Interviewer: A methionine stands at the start of a target helix, with acidic residues just before it and leucines just after. The target is a response regulator receiver domain protein from Alphaproteobacteria.

Its sequence is: MTAADPTCLRNKRILVVEDEMLIALAYEDMLTGLGCVPIGPAPSVERALLLLDDHVPDAAILDGNLNGQLSTPVAQRLCDGNIPFLLVTGYETMATADPVLRHARRVSKPVNPRRLLAEMVQAFCAC

The starting minibinder, 65 residues long, is: MKREIRRLAKKFIRIGKKGFGFSPEEIVKKLEEQKEYLTINYAPPDDAEEYYNEWKKILKELLSQ

Folding the sequences together gives this model.
């Protein structure tokens, strides 16, 4: 039995919060290939919060740092709404001060697509 | 190669315009700033410069429409 069965991800609406255009492209291309519906991408905390005002995503992929700003307000909003998310981070220590980021499921940069898929199945498909 | 680049460039434009709020000139600049990322992660071996030049050409073509 494999842990990376992506069929459970089909039709999930997934918010992408990422401030680098080519990385955001990679996420959207992967998500559409899996049958997901990307929301965003949002390049900043402010833009992500505006999208959350208008949408209720099933899940999110959230960069830990957006143009030098910690993504804590977005993570807190997702937690308050019971929306699962993966925190993508390049350095673990920057997230240690904020409990919502410290306890988040992490994916370390640089992101391996197969590892990201496995983490998405575990985090977004319940169980 | 050209069909795949066109597919990706269309997404890149949408992300830049709708997601990031960039002008066409800013979108081209963002590709240029991330040339190394593009070539390391997307380009076939031994064709990095050609791949980048084709991407940039197609991007500019699409933006001129």
């Amino acid at each position: 039995m494999t842990a990376a069965d992506p069929t459970c991800l089909r039709n999930k609406r997934i918010l992408v919060v990422e401030d680098e255009m080519l990385i955001a492209l990679a996420y959207e291309d992967m998500l559409t290939g899996l049958g997901c519906v990307p929301i965003g991408p949002a390049p900043s905390v402010e833009r992500a919060l505006l999208l959350l005002d208008d949408h209720v995503p099933d899940a999110a992929i959230l960069d830990g740092n957006l143009n030098g700003q910690l993504s804590t307000p977005v993570a807190q909003r997702l937690c308050d709404g019971n929306i699962p998310f993966l925190l993508v981070t390049g350095y673990e220590t920057m997230a240690t001060a904020d409990p919502v980021l410290r306890h988040a499921r992490r994916v370390s940069k640089p992101v391996n697509p197969r590892r990201l898929l496995a983490e998405m199945v575990q985090a977004f498909c319940a169980c | 190669m050209k069909r795949e680049i066109r597919r990706l460039a269309k997404k890149f434009i949408r992300i830049g315009k709708k997601g990031f709020g960039f002008s066409p000139e800013e979108i081209v600049k963002k590709l240029e700033e991330q040339k190394e990322y593009l070539t390391i992660n997307y380009a076939p071996p031994d064709d990095a410069e050609e791949y980048y030049n084709e991407w940039k050409k197609i991007l500019k073509e699409l933006l001129s429409q």

How do they meet?

Designer: Every structure and outcome here comes from computational prediction, not measurement. The binder's first two helices cover the target's Met21, Leu22 and Leu25, while basic side chains pair with the target's Glu28 and Asp29. Each variant is built on the running best and compared with it.

Interviewer: What happens with p.Arg7Leu/p.Leu8Arg/p.Lys18Arg in the binder?

Designer: Arg7 forms a salt bridge with target Asp29, Leu8 rests against target Leu25 and Asp29, and Lys18 has a backbone hydrogen bond to target Arg47. The variant is computed to be strongly unfavorable. Arg8 takes over the bridge, Leu7 finds no lasting partner, and Arg18 only grazes Arg47. Relocating the charge may not repay the lost packing, though no swap is isolated.

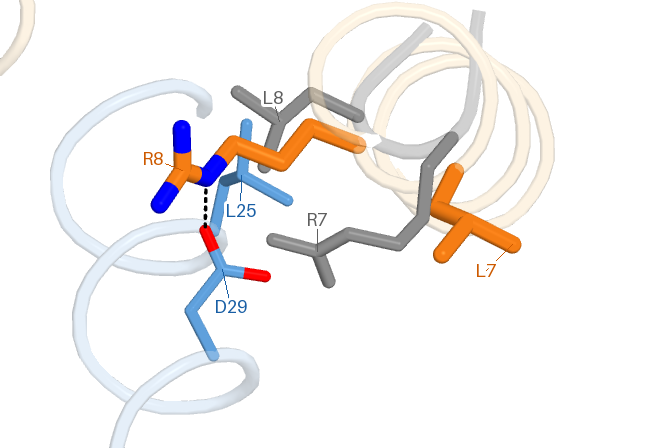
p.Leu8Arg and p.Arg7Leu near target Leu25 and Asp29, with old side chains gray, new ones orange and target residues blue. In every panel, a dashed line is a polar contact in that particular model; the discussion ignores those that don't recur across predictions.

Interviewer: What about p.Phe20Ala?

Designer: Binder Phe20 lies against target Asp19, Met21, Pro41 and Pro43. Alanine is predicted to impair binding severely. The binder can no longer be placed reliably, probably because a methyl group leaves the ring's space empty.

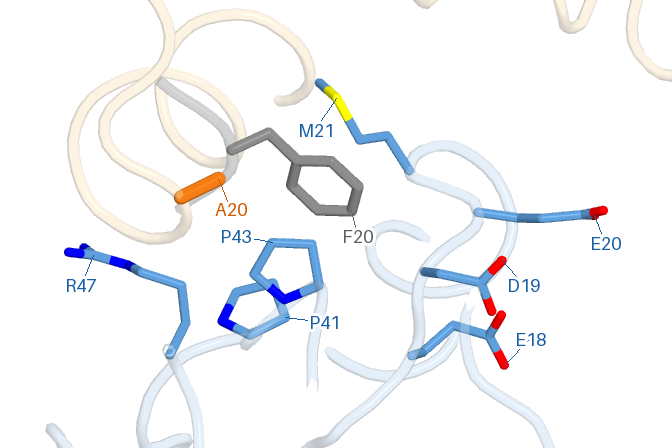
p.Phe20Ala among target Asp19, Met21, Pro41 and Pro43.

Interviewer: And p.Phe20Met, replacing the same ring among the same neighbors?

Designer: It is computed to be highly unfavorable, with no trustworthy bound arrangement. Methionine is hydrophobic but flexible, so the ring's flat, rigid shape may matter.

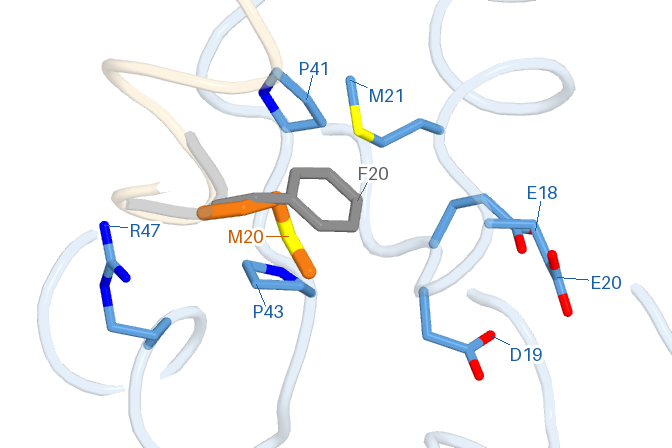
p.Phe20Met overlaid on the earlier pose, near target Met21, Pro41 and Pro43.

Interviewer: How does p.Arg7Gln/p.Lys11Gly/p.Leu38Ser fare?

Designer: Arg7 and Lys11 both pair with target Asp29. Lys11 also touches target Leu25 and hydrogen-bonds to target Thr32, while Leu38 meets target Leu22. Together the swaps are predicted to impair binding greatly. Placement becomes uncertain, and lost charge, lost packing or a helix loosened by glycine could each contribute.

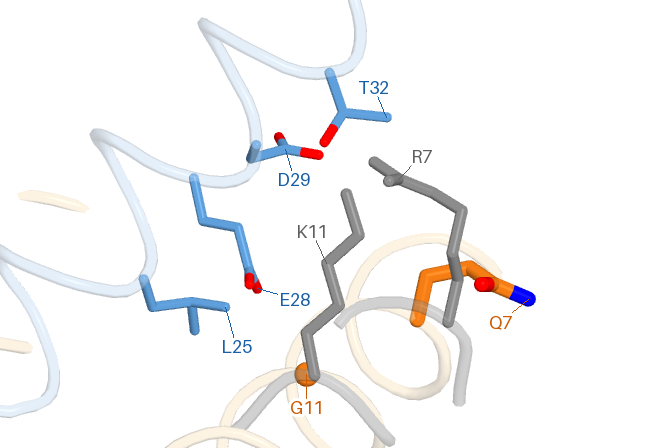
p.Lys11Gly and p.Arg7Gln beside target Leu25, Glu28, Asp29 and Thr32.

Interviewer: What does p.Lys30Tyr do?

Designer: Lys30, on the binder's second helix, leans on target Met21. Tyrosine is computed to be very unfavorable. No dependable complex emerges; perhaps the bulky ring cannot fit where a slender chain does.

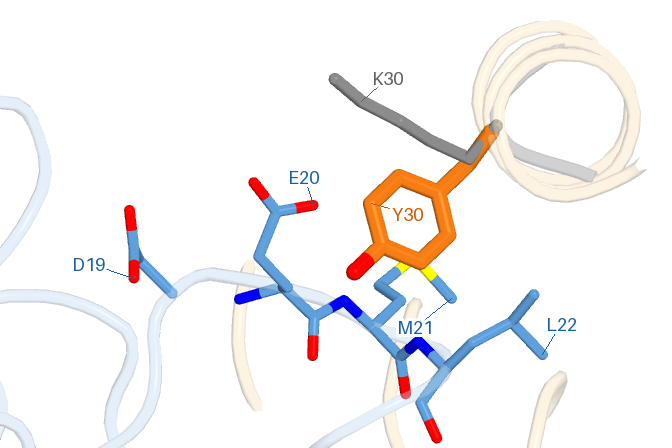
p.Lys30Tyr overlaid on the earlier pose, near target Glu20, Met21 and Leu22.

Interviewer: And p.Leu8Ile/p.Lys11Gln/p.Phe12Lys?

Designer: Leu8 and Lys11 contact target Leu25 and Asp29, and Phe12 spans target Met21, Leu22 and Leu25. This set is predicted to impair binding sharply, leaving the binder's position unresolved. A charge facing that hydrophobic patch is a plausible cause, but the other swaps may share the blame.

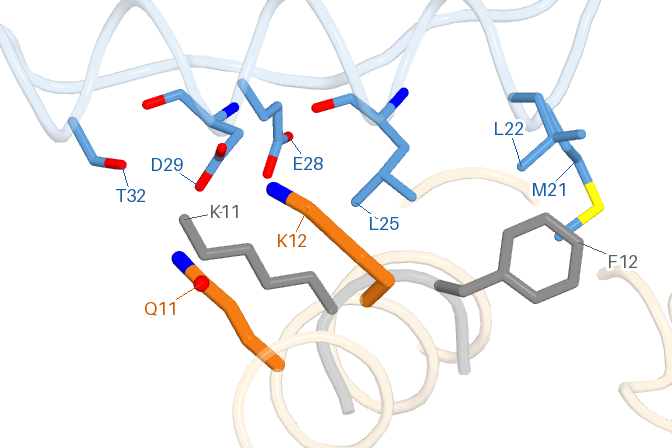
p.Phe12Lys and p.Lys11Gln overlaid on the earlier pose, near target Met21, Leu22, Leu25 and Asp29.

Interviewer: What about p.Gly19Asn?

Designer: Binder Gly19 makes a backbone hydrogen bond to target Arg47. Asparagine is predicted to improve binding, and this becomes the running best. Asn19 keeps that bond, settles against target Pro41 and hydrogen-bonds to its backbone. That added anchoring probably outweighs the contacts lost as binder Ile15 and Phe20 adjust.

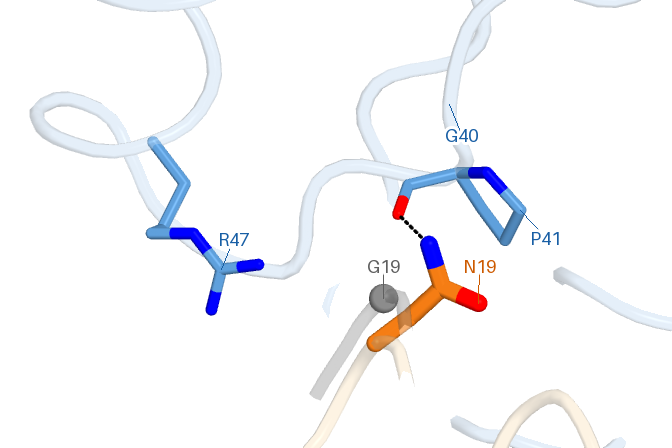
p.Gly19Asn beside target Gly40, Pro41 and Arg47.

Interviewer: How does p.Arg7Leu/p.Ile27Met/p.Tyr37Glu compare?

Designer: Arg7 pairs with target Asp29, Ile27 touches target Met21, and Tyr37 covers target Leu22, Ile23 and Ala26. The combination is computed to be strongly unfavorable. Met27 still reaches Met21, but Leu7 and Glu37 hold no stable contact, and binder Leu8 leaves target Leu25. The missing bridge and ring are both suspects.

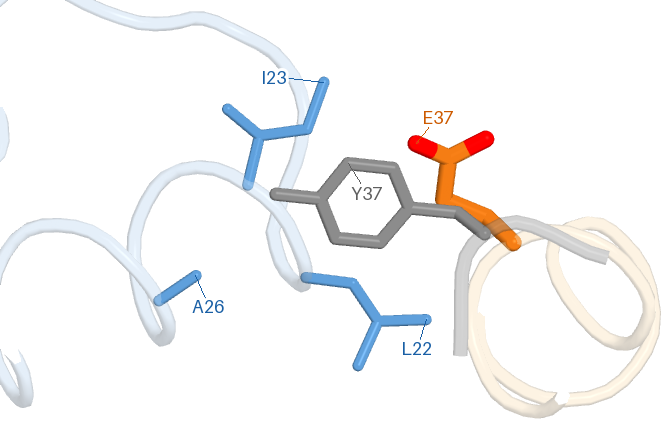
p.Tyr37Glu facing target Leu22, Ile23 and Ala26.

Interviewer: And p.Ile15Leu/p.Asn19Thr/p.Gln34Ala?

Designer: Ile15 touches target Leu25 and Pro41, Asn19 bonds to Pro41's backbone, and Gln34 hydrogen-bonds to target Glu20 and the backbone of target Leu22. The variant is predicted to impair binding. Leu15 adds target Ala24, Thr19 shifts to target Pro43 while keeping the Arg47 bond, and Ala34 still touches Leu22. The amides' hydrogen bonds vanish, which may explain the decline.

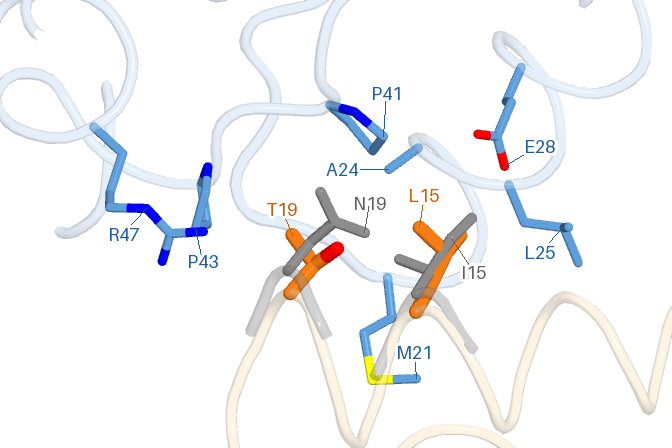
p.Ile15Leu and p.Asn19Thr near target Ala24, Leu25, Pro41, Pro43 and Arg47.

Interviewer: What happens with p.Lys30Gln, where the lysine lies against target Met21?

Designer: Predicted binding is essentially unchanged, so the running best keeps lysine. Gln30 also rests on Met21, suggesting that a slim chain serves with or without a charge.

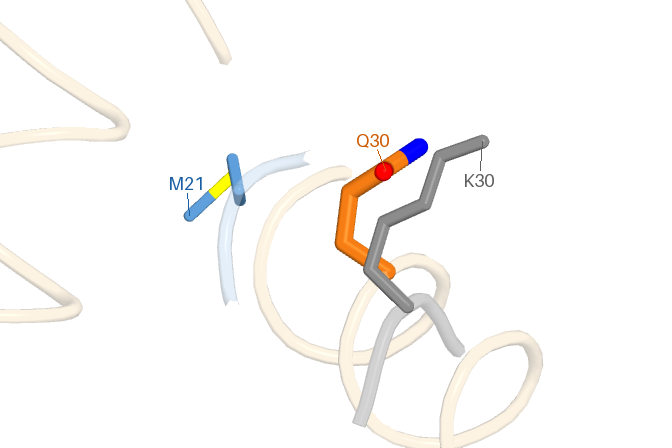
p.Lys30Gln beside target Met21.

Interviewer: And p.Phe20His?

Designer: Phe20 now contacts target Asp19, Glu20, Met21, Ala24 and Pro43. Histidine is computed to be highly unfavorable and yields no convincing complex. Flatness alone seems insufficient: taken with alanine and methionine, this points to a large, nonpolar ring.

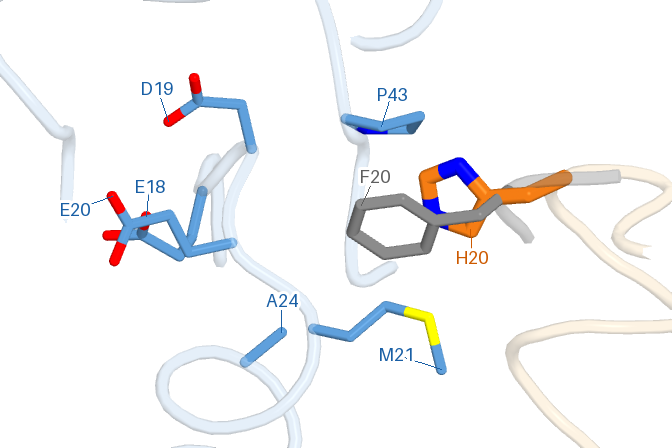
p.Phe20His overlaid on the earlier pose, near target Asp19, Glu20, Met21, Ala24 and Pro43.

Interviewer: How does p.Lys11Val/p.Lys18Glu/p.Lys30Gln fare?

Designer: Lys11 touches target Leu25 and pairs with target Asp29, Lys18 now just brushes target Arg47, and Lys30 meets target Met21. The set is computed to be favorable, and all three swaps carry forward. Val11 keeps Leu25 without the bridge, Glu18 has no persistent contact, and Gln30 keeps Met21. These contacts don't explain the gain, and no single swap can take credit.

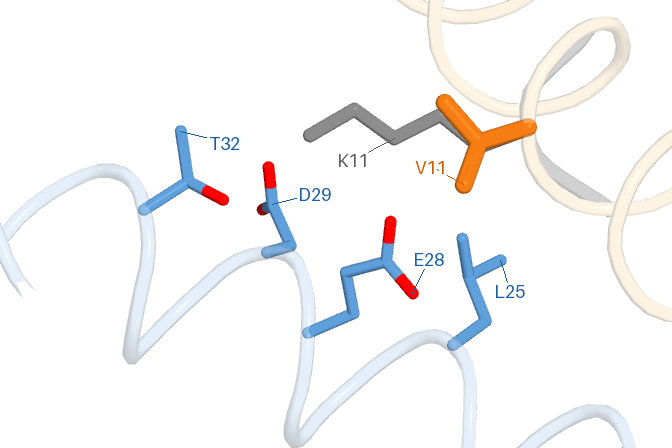
p.Lys11Val near target Leu25, Glu28, Asp29 and Thr32.

Interviewer: What does p.Ile15Ala do?

Designer: Binder Ile15 reaches both Leu25 and Pro41 of the target. Shortening it is predicted to impair binding severely. Ala15 loses Leu25 and scarcely reaches Pro41, probably leaving a gap between the target's helix and loop.

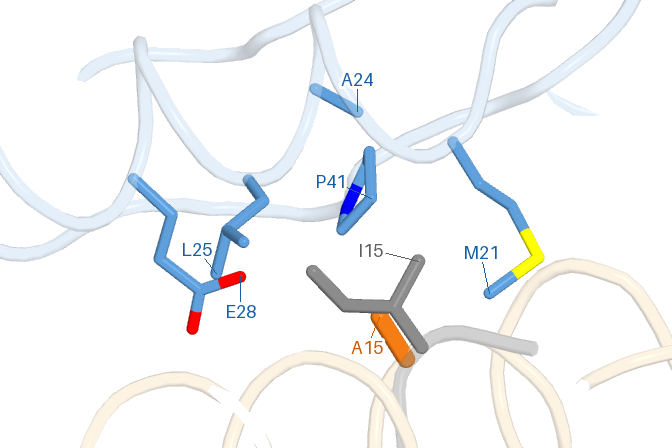
p.Ile15Ala near target Ala24, Leu25 and Pro41.

Interviewer: And p.Tyr37Phe?

Designer: Tyr37 lies over target Leu22, Ile23 and Ala26. The swap is computed to be about neutral and is not kept. Phe37 covers the same residues, so the hydroxyl appears dispensable.

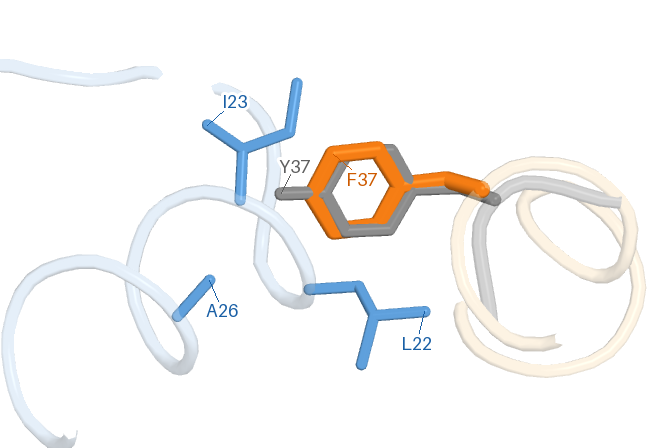
p.Tyr37Phe facing target Leu22, Ile23 and Ala26.

Interviewer: What about p.Phe12Leu?

Designer: Phe12 sits on target Met21, Leu22 and Leu25. Predicted binding stays about level, and phenylalanine remains. Leu12 reaches the same partners, although binder Leu8 slips off Leu25. A sizable hydrophobic side chain seems sufficient here.

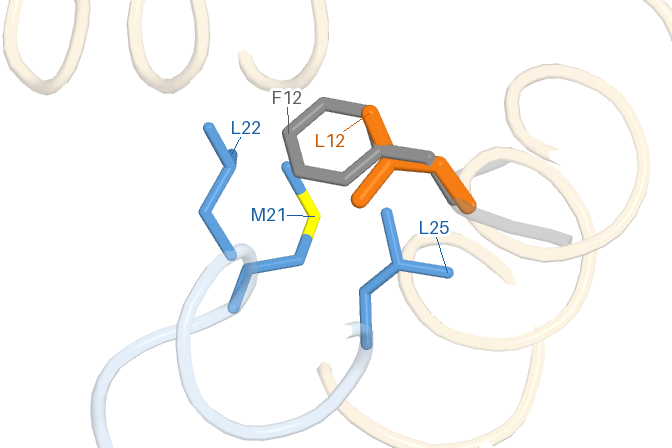
p.Phe12Leu against target Met21, Leu22 and Leu25.

Interviewer: And p.Tyr42Phe?

Designer: Binder Tyr42 makes only glancing contact with target Ala26. Removing its hydroxyl is predicted to improve binding, giving a new running best. Phe42 nestles against target Leu25 and Ala26, perhaps because the ring can approach without burying a polar group.

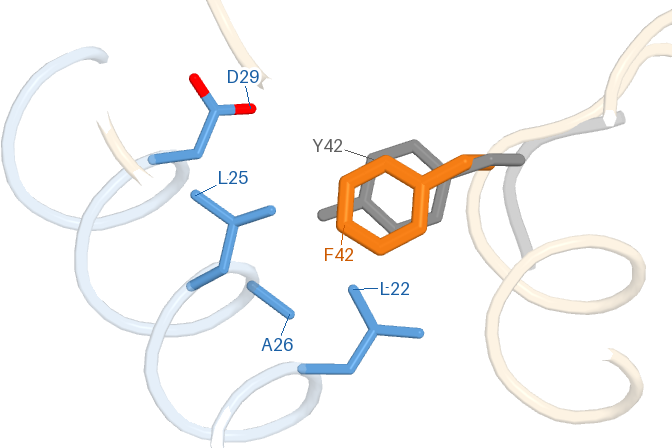
p.Tyr42Phe near target Leu22, Leu25, Ala26 and Asp29.

Interviewer: What happens with p.Leu38Gly?

Designer: Leu38 presses on target Leu22. Glycine is computed to be unfavorable, so leucine stays. Gly38 loses steady contact, binder Tyr37 leaves Leu22, and binder Gln34 loses its hydrogen bonds to the target. Despite some new contacts elsewhere, this suggests that leucine helps seat the second helix.

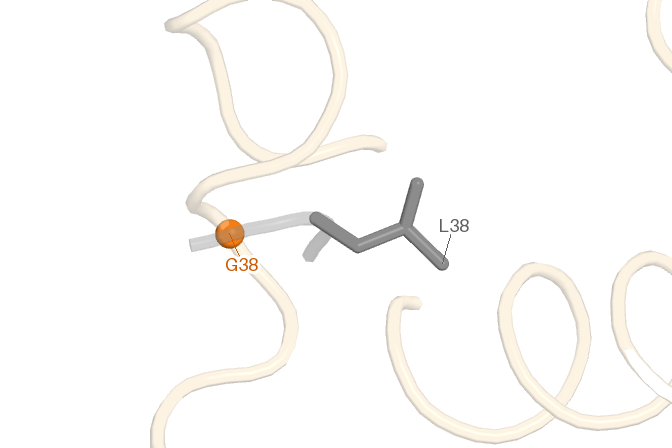
p.Leu38Gly with the old binder overlaid on the new pose and no target residue close enough to draw.

Interviewer: Which design comes out best overall?

Designer: The one carrying p.Lys11Val/p.Lys18Glu/p.Gly19Asn/p.Lys30Gln/p.Tyr42Phe. Together these swaps are predicted to improve binding greatly over the start, and the interface is modelled with confidence.

Its sequence is: MKREIRRLAKVFIRIGKENFGFSPEEIVKQLEEQKEYLTINFAPPDDAEEYYNEWKKILKELLSQ

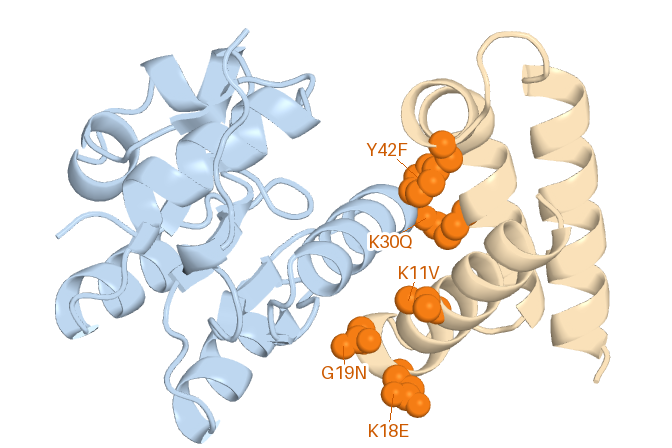
The final complex, with the target pale blue, the binder pale orange and side chains that differ from the start as orange spheres.

Interviewer: So what does this target want from a binder?

Designer: The predictions favor close hydrophobic cover over the target's Met21, Leu22, Leu25 and Ala26, extending to its loop prolines. On the binder, that means phenylalanine at 20, a substantial aliphatic chain at 15, leucine at 38 and phenylalanine over tyrosine at 42. There is more freedom at 12, which accepts phenylalanine or leucine, at 37, which accepts tyrosine or phenylalanine, and at 30, which accepts lysine or glutamine.

Around that core, they favor binder Asn19 bonding to the target's backbone. Binder Gln34 and Arg7 look worth keeping for their polar contacts, although that evidence comes only from combined swaps, while the salt bridge from position 11 appears expendable. The predictions argue against replacing binder Phe20, trimming 15 or 38 to a stub, putting tyrosine at 30 and, less certainly, placing a charge at 12 or 37 against the target's hydrophobic face.